# Mutating a minibinder against the ribonuclease VapC

The binder covered a mixed surface on VapC, a ribonuclease from Planctomycetota: a cluster of aromatic side chains, a loop bearing neighboring arginines, and an acidic stretch of helix. The starting design had 82 residues, forming two helices joined by a long loop.

Target sequence: MAESNLILIDTCIWLPFFNRPHSDEKRHLDRLLDENRAAITGEVLYEILVGFRRNEQADWVASALFGVALIEPTWDEWRAGARLVRELRARGHSIPLTDVLLSAVALERGCAVYTIDPHFDLIPRLLKFHPE

Starting binder: SKEELEERYAELKRRDDVLFEIQYILIQAAGMEFISEEPPEDYNEEKNPPEVKAILAVEDALLPVMDEVHRQIVATRRALAA

Backbone model:
């Protein structure tokens, strides 16, 4: 499977995925999982696991996510993320560091991002996954 | 065969959907959100009411079952991709 076919899934999608079994996000992400197209970064994985109150639930979710592609940023991608933060700030945009890093990885790899967070609209050339 | 694996995958996904619904119902019965962006810092499971503890014990027993189904889904998906 080529990396450009992967969709990087932002944390804000995983919340309705786990909390609302009949949500559109559950349905769309299930389709991406079926197609082997879903990917997360380590920082997104960390945010997901921190979101559970109980270790038993977090441990189960960590096991359930094992089959999802885990993408670790390269040295150059870390650097590109930092540069992108400075470029956005120079334009007057204050976007969370985690969102910019995810976007830098996506840009470097030619991957789209699945998110409902409008901050990502501010990032130049970012491909966004549009379900439907 | 590929057709047998696809049929197996569909069956596993149906089982997973039902187990996910059961888990959801248990979490709602416990009065909890399954995942939160900002979980409470002061959450103490030992202070839960006895009925909530009992509900969560049922959910705990469900987790290995869900884990086994997920492992089979992942294995079947990999076999289909081969």
């Amino acid at each position: 499977m080529a990396e450009s076919n992967l969709i990087l899934i932002d944390t804000c999608i995983w919340l309705p995925f786990f909390n609302r079994p009949h949500s559109d996000e559950k349905r769309h992400l299930d389709r991406l999982l079926d197609e082997n197209r879903a990917a997360i970064t380590g920082e997104v994985l960390y945010e997901i696991l921190v979101g559970f109150r109980r270790n038993e639930q977090a441990d189960w979710v960590a096991s359930a996510l094992f089959g999802v592609a885990l993408i670790e940023p390269t040295w150059d991608e870390w650097r590109a993320g930092a540069r992108l933060v400075r470029e956005l700030r120079a334009r007057g945009h204050s976007i969370p560091l985690t969102d910019v890093l995810l976007s830098a990885v996506a840009l470097e790899r030619g991957c789209a991002v699945y998110t409902i967070d409008p901050h990502f609209d501010l990032i130049p050339r970012l491909l966004k996954f549009h379900p439907e | 065969s590929k057709e047998e694996l696809e049929e197996r995958y569909a069956e596993l996904k149906r089982r997973d959907d039902v187990l996910f619904e059961i888990q959801y119902i248990l979490i709602q019965a416990a009065g909890m959100e399954f995942i939160s962006e900002e979980p409470p810092e002061d959450y103490n499971e030992e202070k839960n009411p006895p009925e909530v503890k009992a509900i969560l014990a049922v959910e705990d027993a469900l987790l290995p079952v869900m884990d086994e189904v997920h492992r089979q889904i992942v294995a079947t998906r990999r076999a289909l991709a081969a």

All structures and outcomes here were computed rather than measured, so effects on binding are predictions. Each candidate was made from the current lead, the best design up to that point, and compared with it.

## K13L, F34Y and L56W

The calculation strongly disfavored this candidate. In the starting binder, Lys13 formed salt bridges with target Asp30 and Asp34, Phe34 nestled among target Phe18, Phe52, Gln57 and Trp60, and Leu56 rested on target Arg54. The mutant could not be placed reliably on the target, so neither its contacts nor the mutation responsible could be identified.

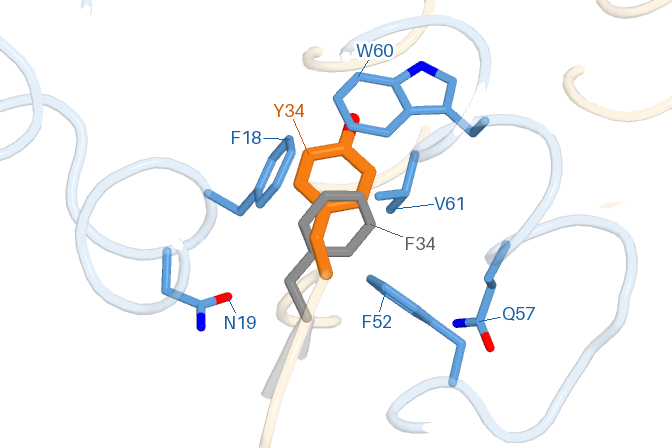
F34Y near target Phe18, Phe52 and Trp60, with the old side chain gray, the new one orange and target residues blue. Here and below, any dashes link polar atoms that lie close in one sampled model; a bond that most other predictions lack is treated as absent in the text.

## E21R, F34Q and M66W

This set ranked worse. Binder Arg21 kept a hydrogen bond to target His22 but lost Glu21's packing, while Trp66, like methionine, touched target Trp60. Binder Gln34 still met target Phe18 and Phe52 but no longer Gln57 or Trp60. A polar amide may fill this aromatic site poorly, though the accompanying mutations cloud that reading.

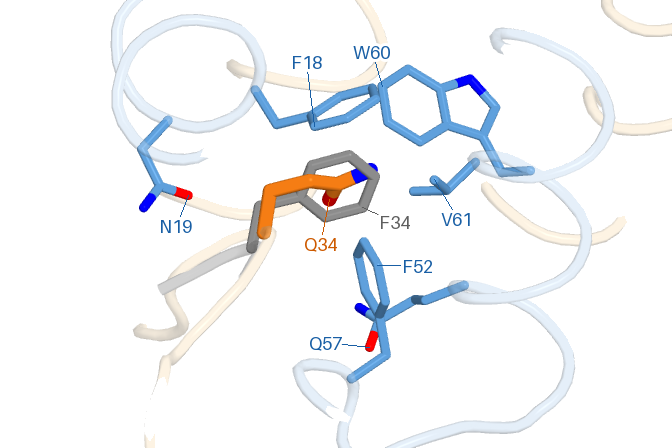
F34Q beside target Phe18, Phe52, Gln57 and Trp60.

## M66R

Arginine at this second-helix position ranked better and was carried forward. It lay against target Trp60 as methionine had, possibly adding a cation–π attraction between its charge and the ring. Elsewhere, binder Asp67 gained contact with Trp60, and binder Phe20 with target Asn19 and Arg20.

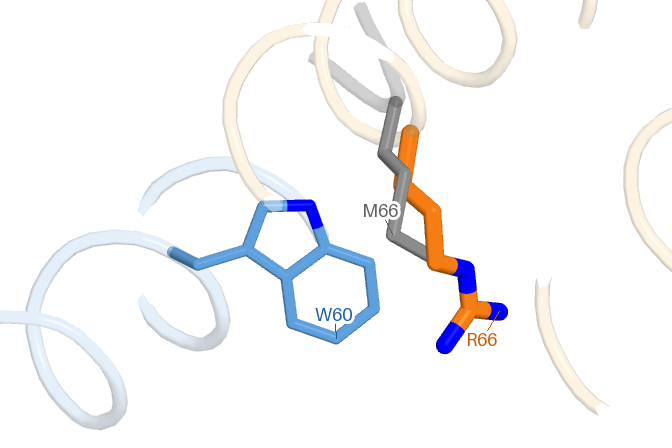
M66R next to target Trp60.

## P40E and R78L

The calculation disfavored this pair. Pro40, in the binder's loop, had packed against target Arg53, whereas glutamate made no lasting contact despite its complementary charge. Binder Leu78 also lost Arg78's faint touch on target Phe66 and Gly67. Proline's rigidity may have helped position the loop.

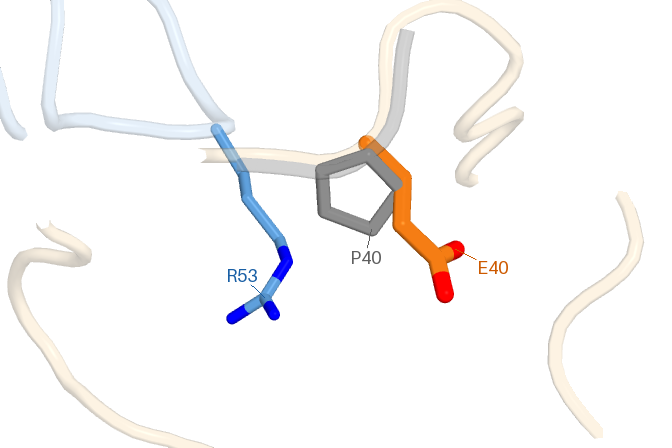
P40E near target Arg53.

## P64I and H70N

Together these ranked better, and both entered the current lead. Binder position 64 made no persistent target contact as either residue. Binder Asn70 still packed against target Ala64 but lacked histidine's hydrogen bond to its backbone. The contacts did not explain the gain, although removing a proline may have steadied the second helix.

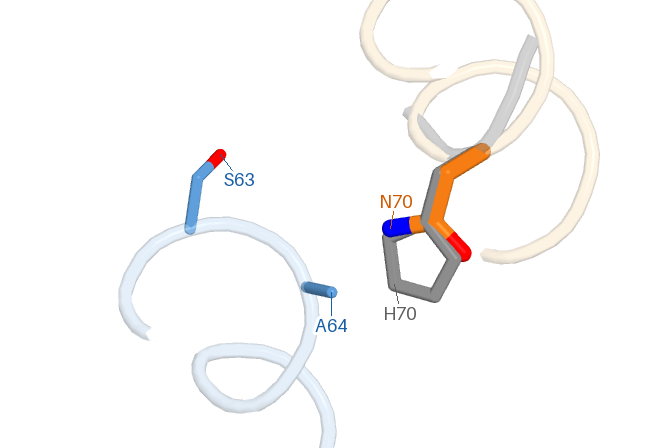
H70N beside target Ser63 and Ala64.

## E45F

The ranking was essentially unchanged, and the lead stayed. Glu45, in the binder's loop, had formed a salt bridge with target Arg54 while sitting near the like-charged target Glu56. Phenylalanine kept only the packing on Arg54, so the lost attraction and relieved repulsion may have canceled.

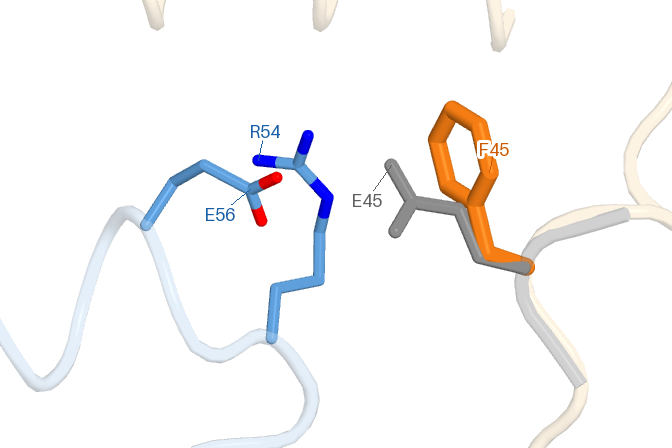
E45F with target Arg54 and Glu56.

## F20H

This candidate ranked about level with the current lead and was not adopted. Phe20, on the binder's first helix, had spread across target Phe18 through Pro21 and onto Lys26. Histidine packed only against Pro21 and Lys26, but a new hydrogen bond to the Phe18 backbone perhaps compensated.

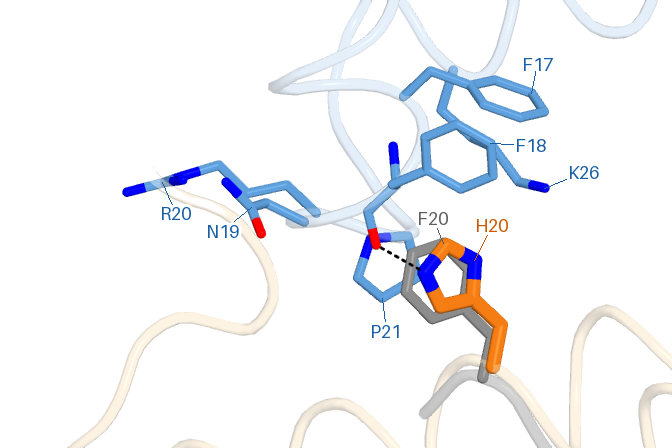
F20H among target Phe18, Asn19, Arg20, Pro21 and Lys26.

## E33L, S36N and D60S

The three together ranked worse. Binder Ser60 offered target Arg54 a hydrogen bond in place of Asp60's salt bridge. In the binder's loop, Leu33 lost a faint contact with target Asn19, and Asn36 lost serine's backbone hydrogen bond to target Gly51. Binder Phe34 also left target Phe18 and Phe52, suggesting that the loop had shifted.

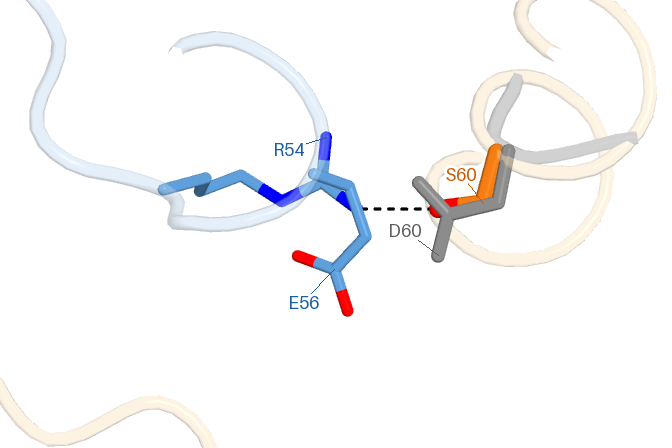
D60S with target Arg54 and Glu56.

## K13N and E21L

These first-helix mutations ranked far worse. Binder Asn13 only brushed target Asp34, where lysine had formed salt bridges with both Asp30 and Asp34. Binder Leu21 kept contact with target Pro21 but could not replace glutamate's hydrogen bond to target His22. Either loss, or both, may have loosened the helix from the target.

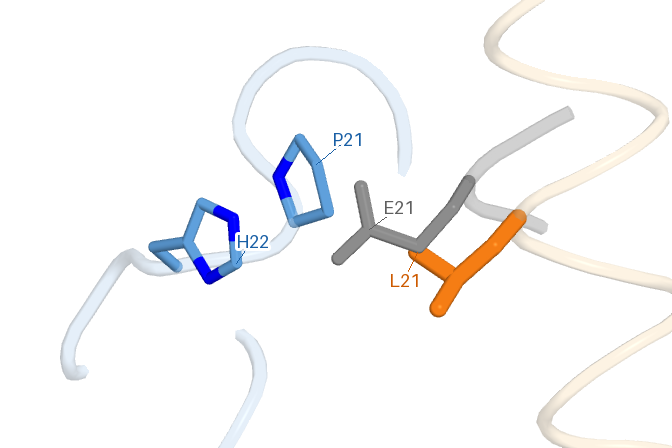
E21L beside target Pro21 and His22.

## Y43F and D60A

This candidate was disfavored by the calculation. Binder Phe43 preserved tyrosine's packing on target Arg53 and extended it to Arg54. Binder Ala60, however, scarcely reached Arg54, where aspartate had made a salt bridge. That loss was the likelier cause and fitted the D60S result, though neither mutation at 60 was tested alone.

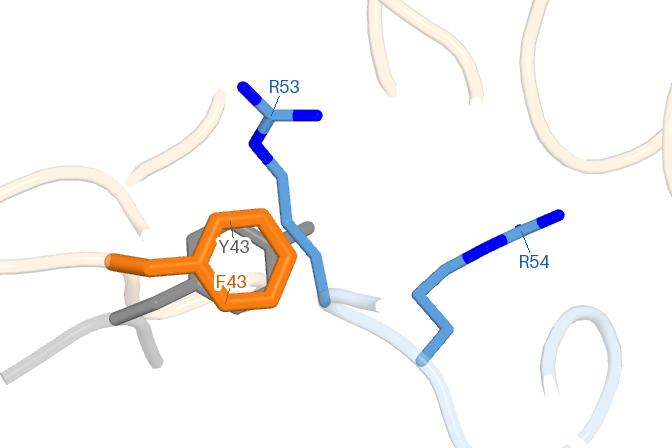
Y43F against target Arg53 and Arg54.

## I27T, L63T and V74A

Shrinking these three side chains gave a candidate that ranked worse. Binder Thr27 lost a marginal contact with target Gln57. Binder Thr63 touched target Trp60 but not Gln57, whereas leucine had reached both, and binder Ala74 met target Phe66 instead of Gly67. Thinner packing may have outweighed new contacts from binder Glu33, including a salt bridge to target Arg20.

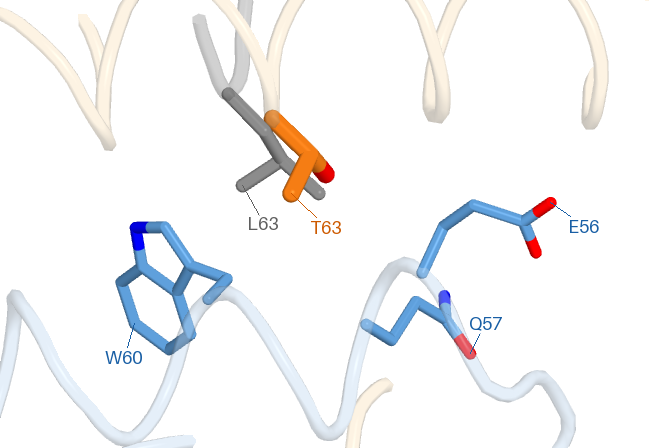
L63T near target Glu56, Gln57 and Trp60.

## I27M, I35G and A61K

The calculation favored this combination, which became the current lead. Binder Met27 grazed target Gln57 as isoleucine had, and position 61 made no steady contact before or after. Binder Gly35 gave up isoleucine's packing on target Leu15, Ile48, Gly51 and Phe52 but kept the backbone hydrogen bond to Asn19.

Meanwhile, binder Glu33 gained a salt bridge to target Arg20, Tyr43 reached target Arg54, and Glu59 hydrogen-bonded to target Gln57. Glycine may have let the loop settle differently, but no single mutation could be credited.

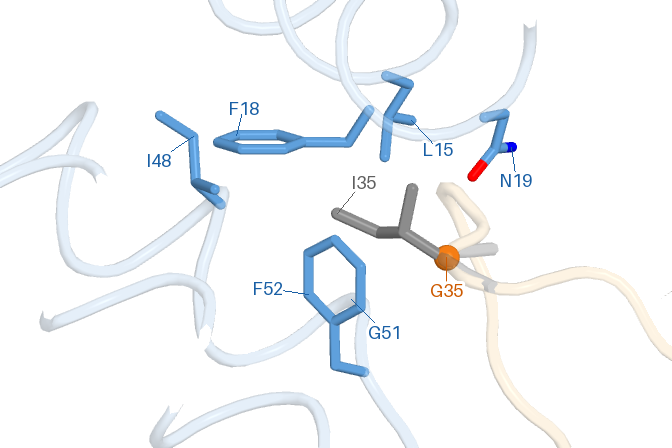
I35G among target Leu15, Asn19, Ile48, Gly51 and Phe52.

## L56V

Valine ranked worse than leucine at this second-helix position. Both packed against target Arg54, but binder Glu59 lost its packing on target Gln57. Being shorter and branched close to the backbone, valine may have suited both the contact and the helix less well.

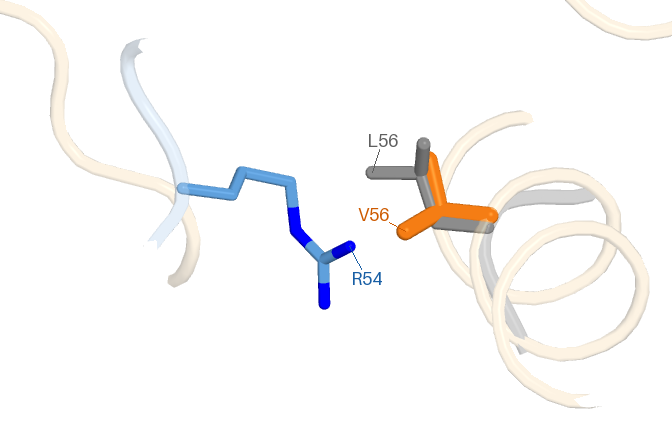
L56V against target Arg54.

## M27K

The calculation disfavored lysine here. Like methionine, it only skimmed target Gln57, yet binder Phe34 lost contact with target Phe18, Gln57 and Trp60. The effect therefore seemed indirect, perhaps because a charge at binder position 27 disturbed the nearby hydrophobic packing.

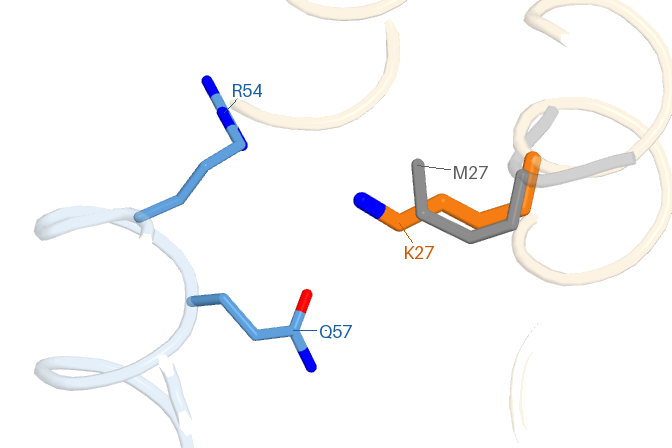
M27K near target Arg54 and Gln57.

## F20M, F34W and R66F

This trio ranked far worse. Binder Met20 gained target Phe17 but lost Asn19, Arg20 and Pro21. Binder Trp34 kept the target's aromatic rings but lost Gln57 and Val61, and binder Phe66 met target Trp60 without arginine's charge. Backbone hydrogen bonds from binder Gly35 and Ser36 also disappeared. The larger ring at 34 may have displaced the loop, though the other mutations could also have been responsible.

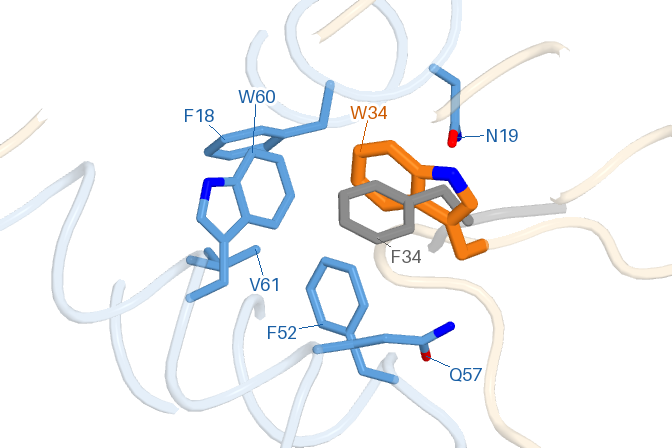
F34W among target Phe18, Phe52, Gln57, Trp60 and Val61.

## R66I

On its own, this mutation was strongly disfavored. Isoleucine still touched target Trp60, but binder Phe20 lost target Asn19 and Arg20, and binder Glu33 lost its salt bridge to Arg20. Every residue tried at 66 contacted Trp60, so contact alone was evidently insufficient. Arginine's reach and charge may have helped set the position of the whole binder.

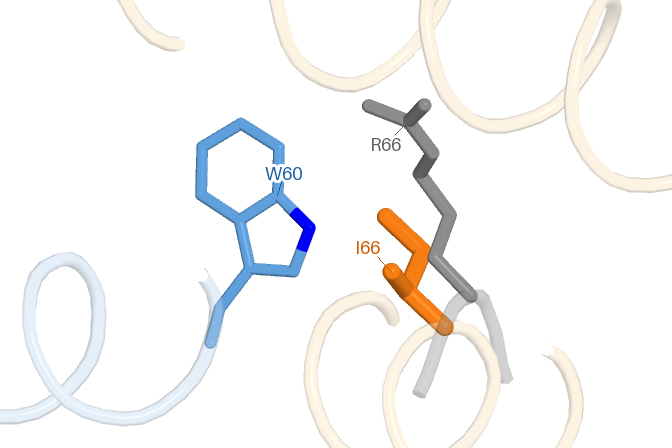
R66I next to target Trp60.

## L63V

This conservative-looking mutation ranked far worse. Like threonine earlier, binder Val63 retained target Trp60 and lost Gln57. Binder Tyr43 and Leu56 also came away from target Arg54. Leucine's extra length probably helped seat the second helix in a way that neither shorter, β-branched residue could.

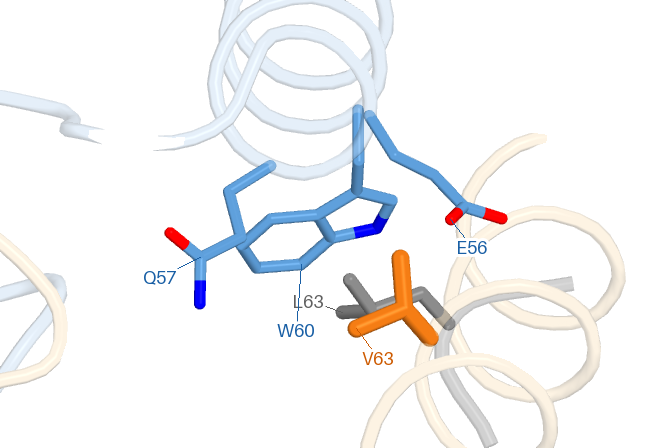
L63V near target Glu56, Gln57 and Trp60.

## Y43H

Histidine ranked worse at this loop position. Binder Tyr43 had packed against target Arg53 and Arg54, whereas the smaller ring merely brushed Arg53, and binder Pro39 lost target Gly51. A broad aromatic face was probably a better partner for these long, charged side chains.

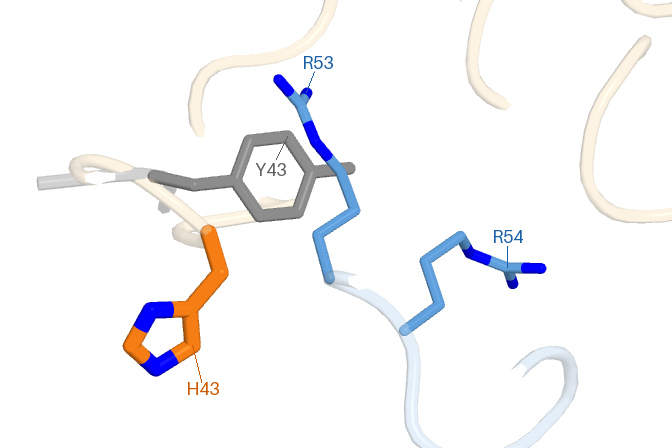
Y43H beside target Arg53 and Arg54.

## Y9H

The calculation showed no clear preference, so the lead was unchanged. On the binder's first helix, histidine preserved tyrosine's hydrogen bond to target Asp34 but not its packing. Binder Arg77 gained a salt bridge to the same aspartate, which may have offset the loss.

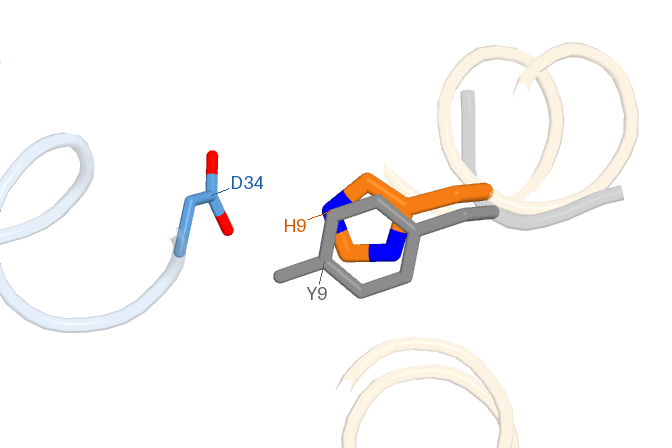
Y9H with target Asp34.

## The final design

The best design overall carried I27M, I35G, A61K, P64I, M66R and H70N, and it ranked far better than the start, with a confidently predicted interface.

Final binder: SKEELEERYAELKRRDDVLFEIQYILMQAAGMEFGSEEPPEDYNEEKNPPEVKAILAVEDKLLIVRDEVNRQIVATRRALAA

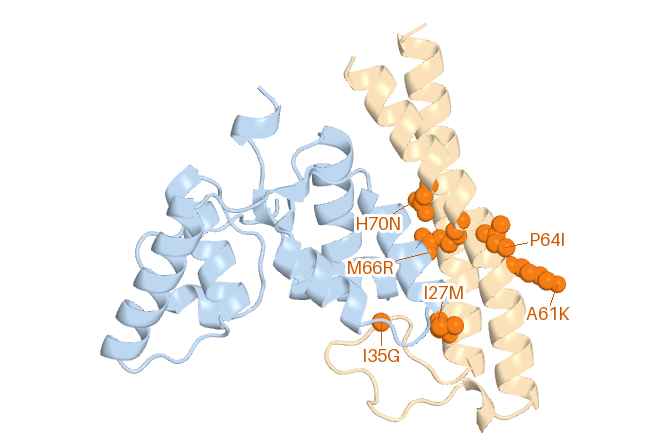
The final complex, with the target pale blue, the binder pale orange and side chains that differ from the start shown as orange spheres.

## What this target wants from a binder

Around target Trp60 and Gln57, the predictions favored arginine at binder position 66 and leucine at 63, with single mutations supporting both. They also leaned toward phenylalanine at 34, among target Phe18, Phe52 and Trp60, although its replacements were only tested in combinations.

At target Arg53 and Arg54, the calculation favored a broad aromatic ring at binder position 43 and leucine at 56. Less directly, it supported the binder's Pro40 and Asp60 there, and its Lys13 and Glu21 opposite the target's acidic stretch and His22. Binder positions 9, 20 and 45 each tolerated a substitution, and a large side chain at 35 was dispensable in the combination tested.

The predictions argued against short, β-branched residues at binder positions 56, 63 and 66, lysine at 27, and histidine at 43. They also cautioned against mutations that unseat the binder's loop from the target's aromatic cluster, even when the mutated residue keeps its own contacts.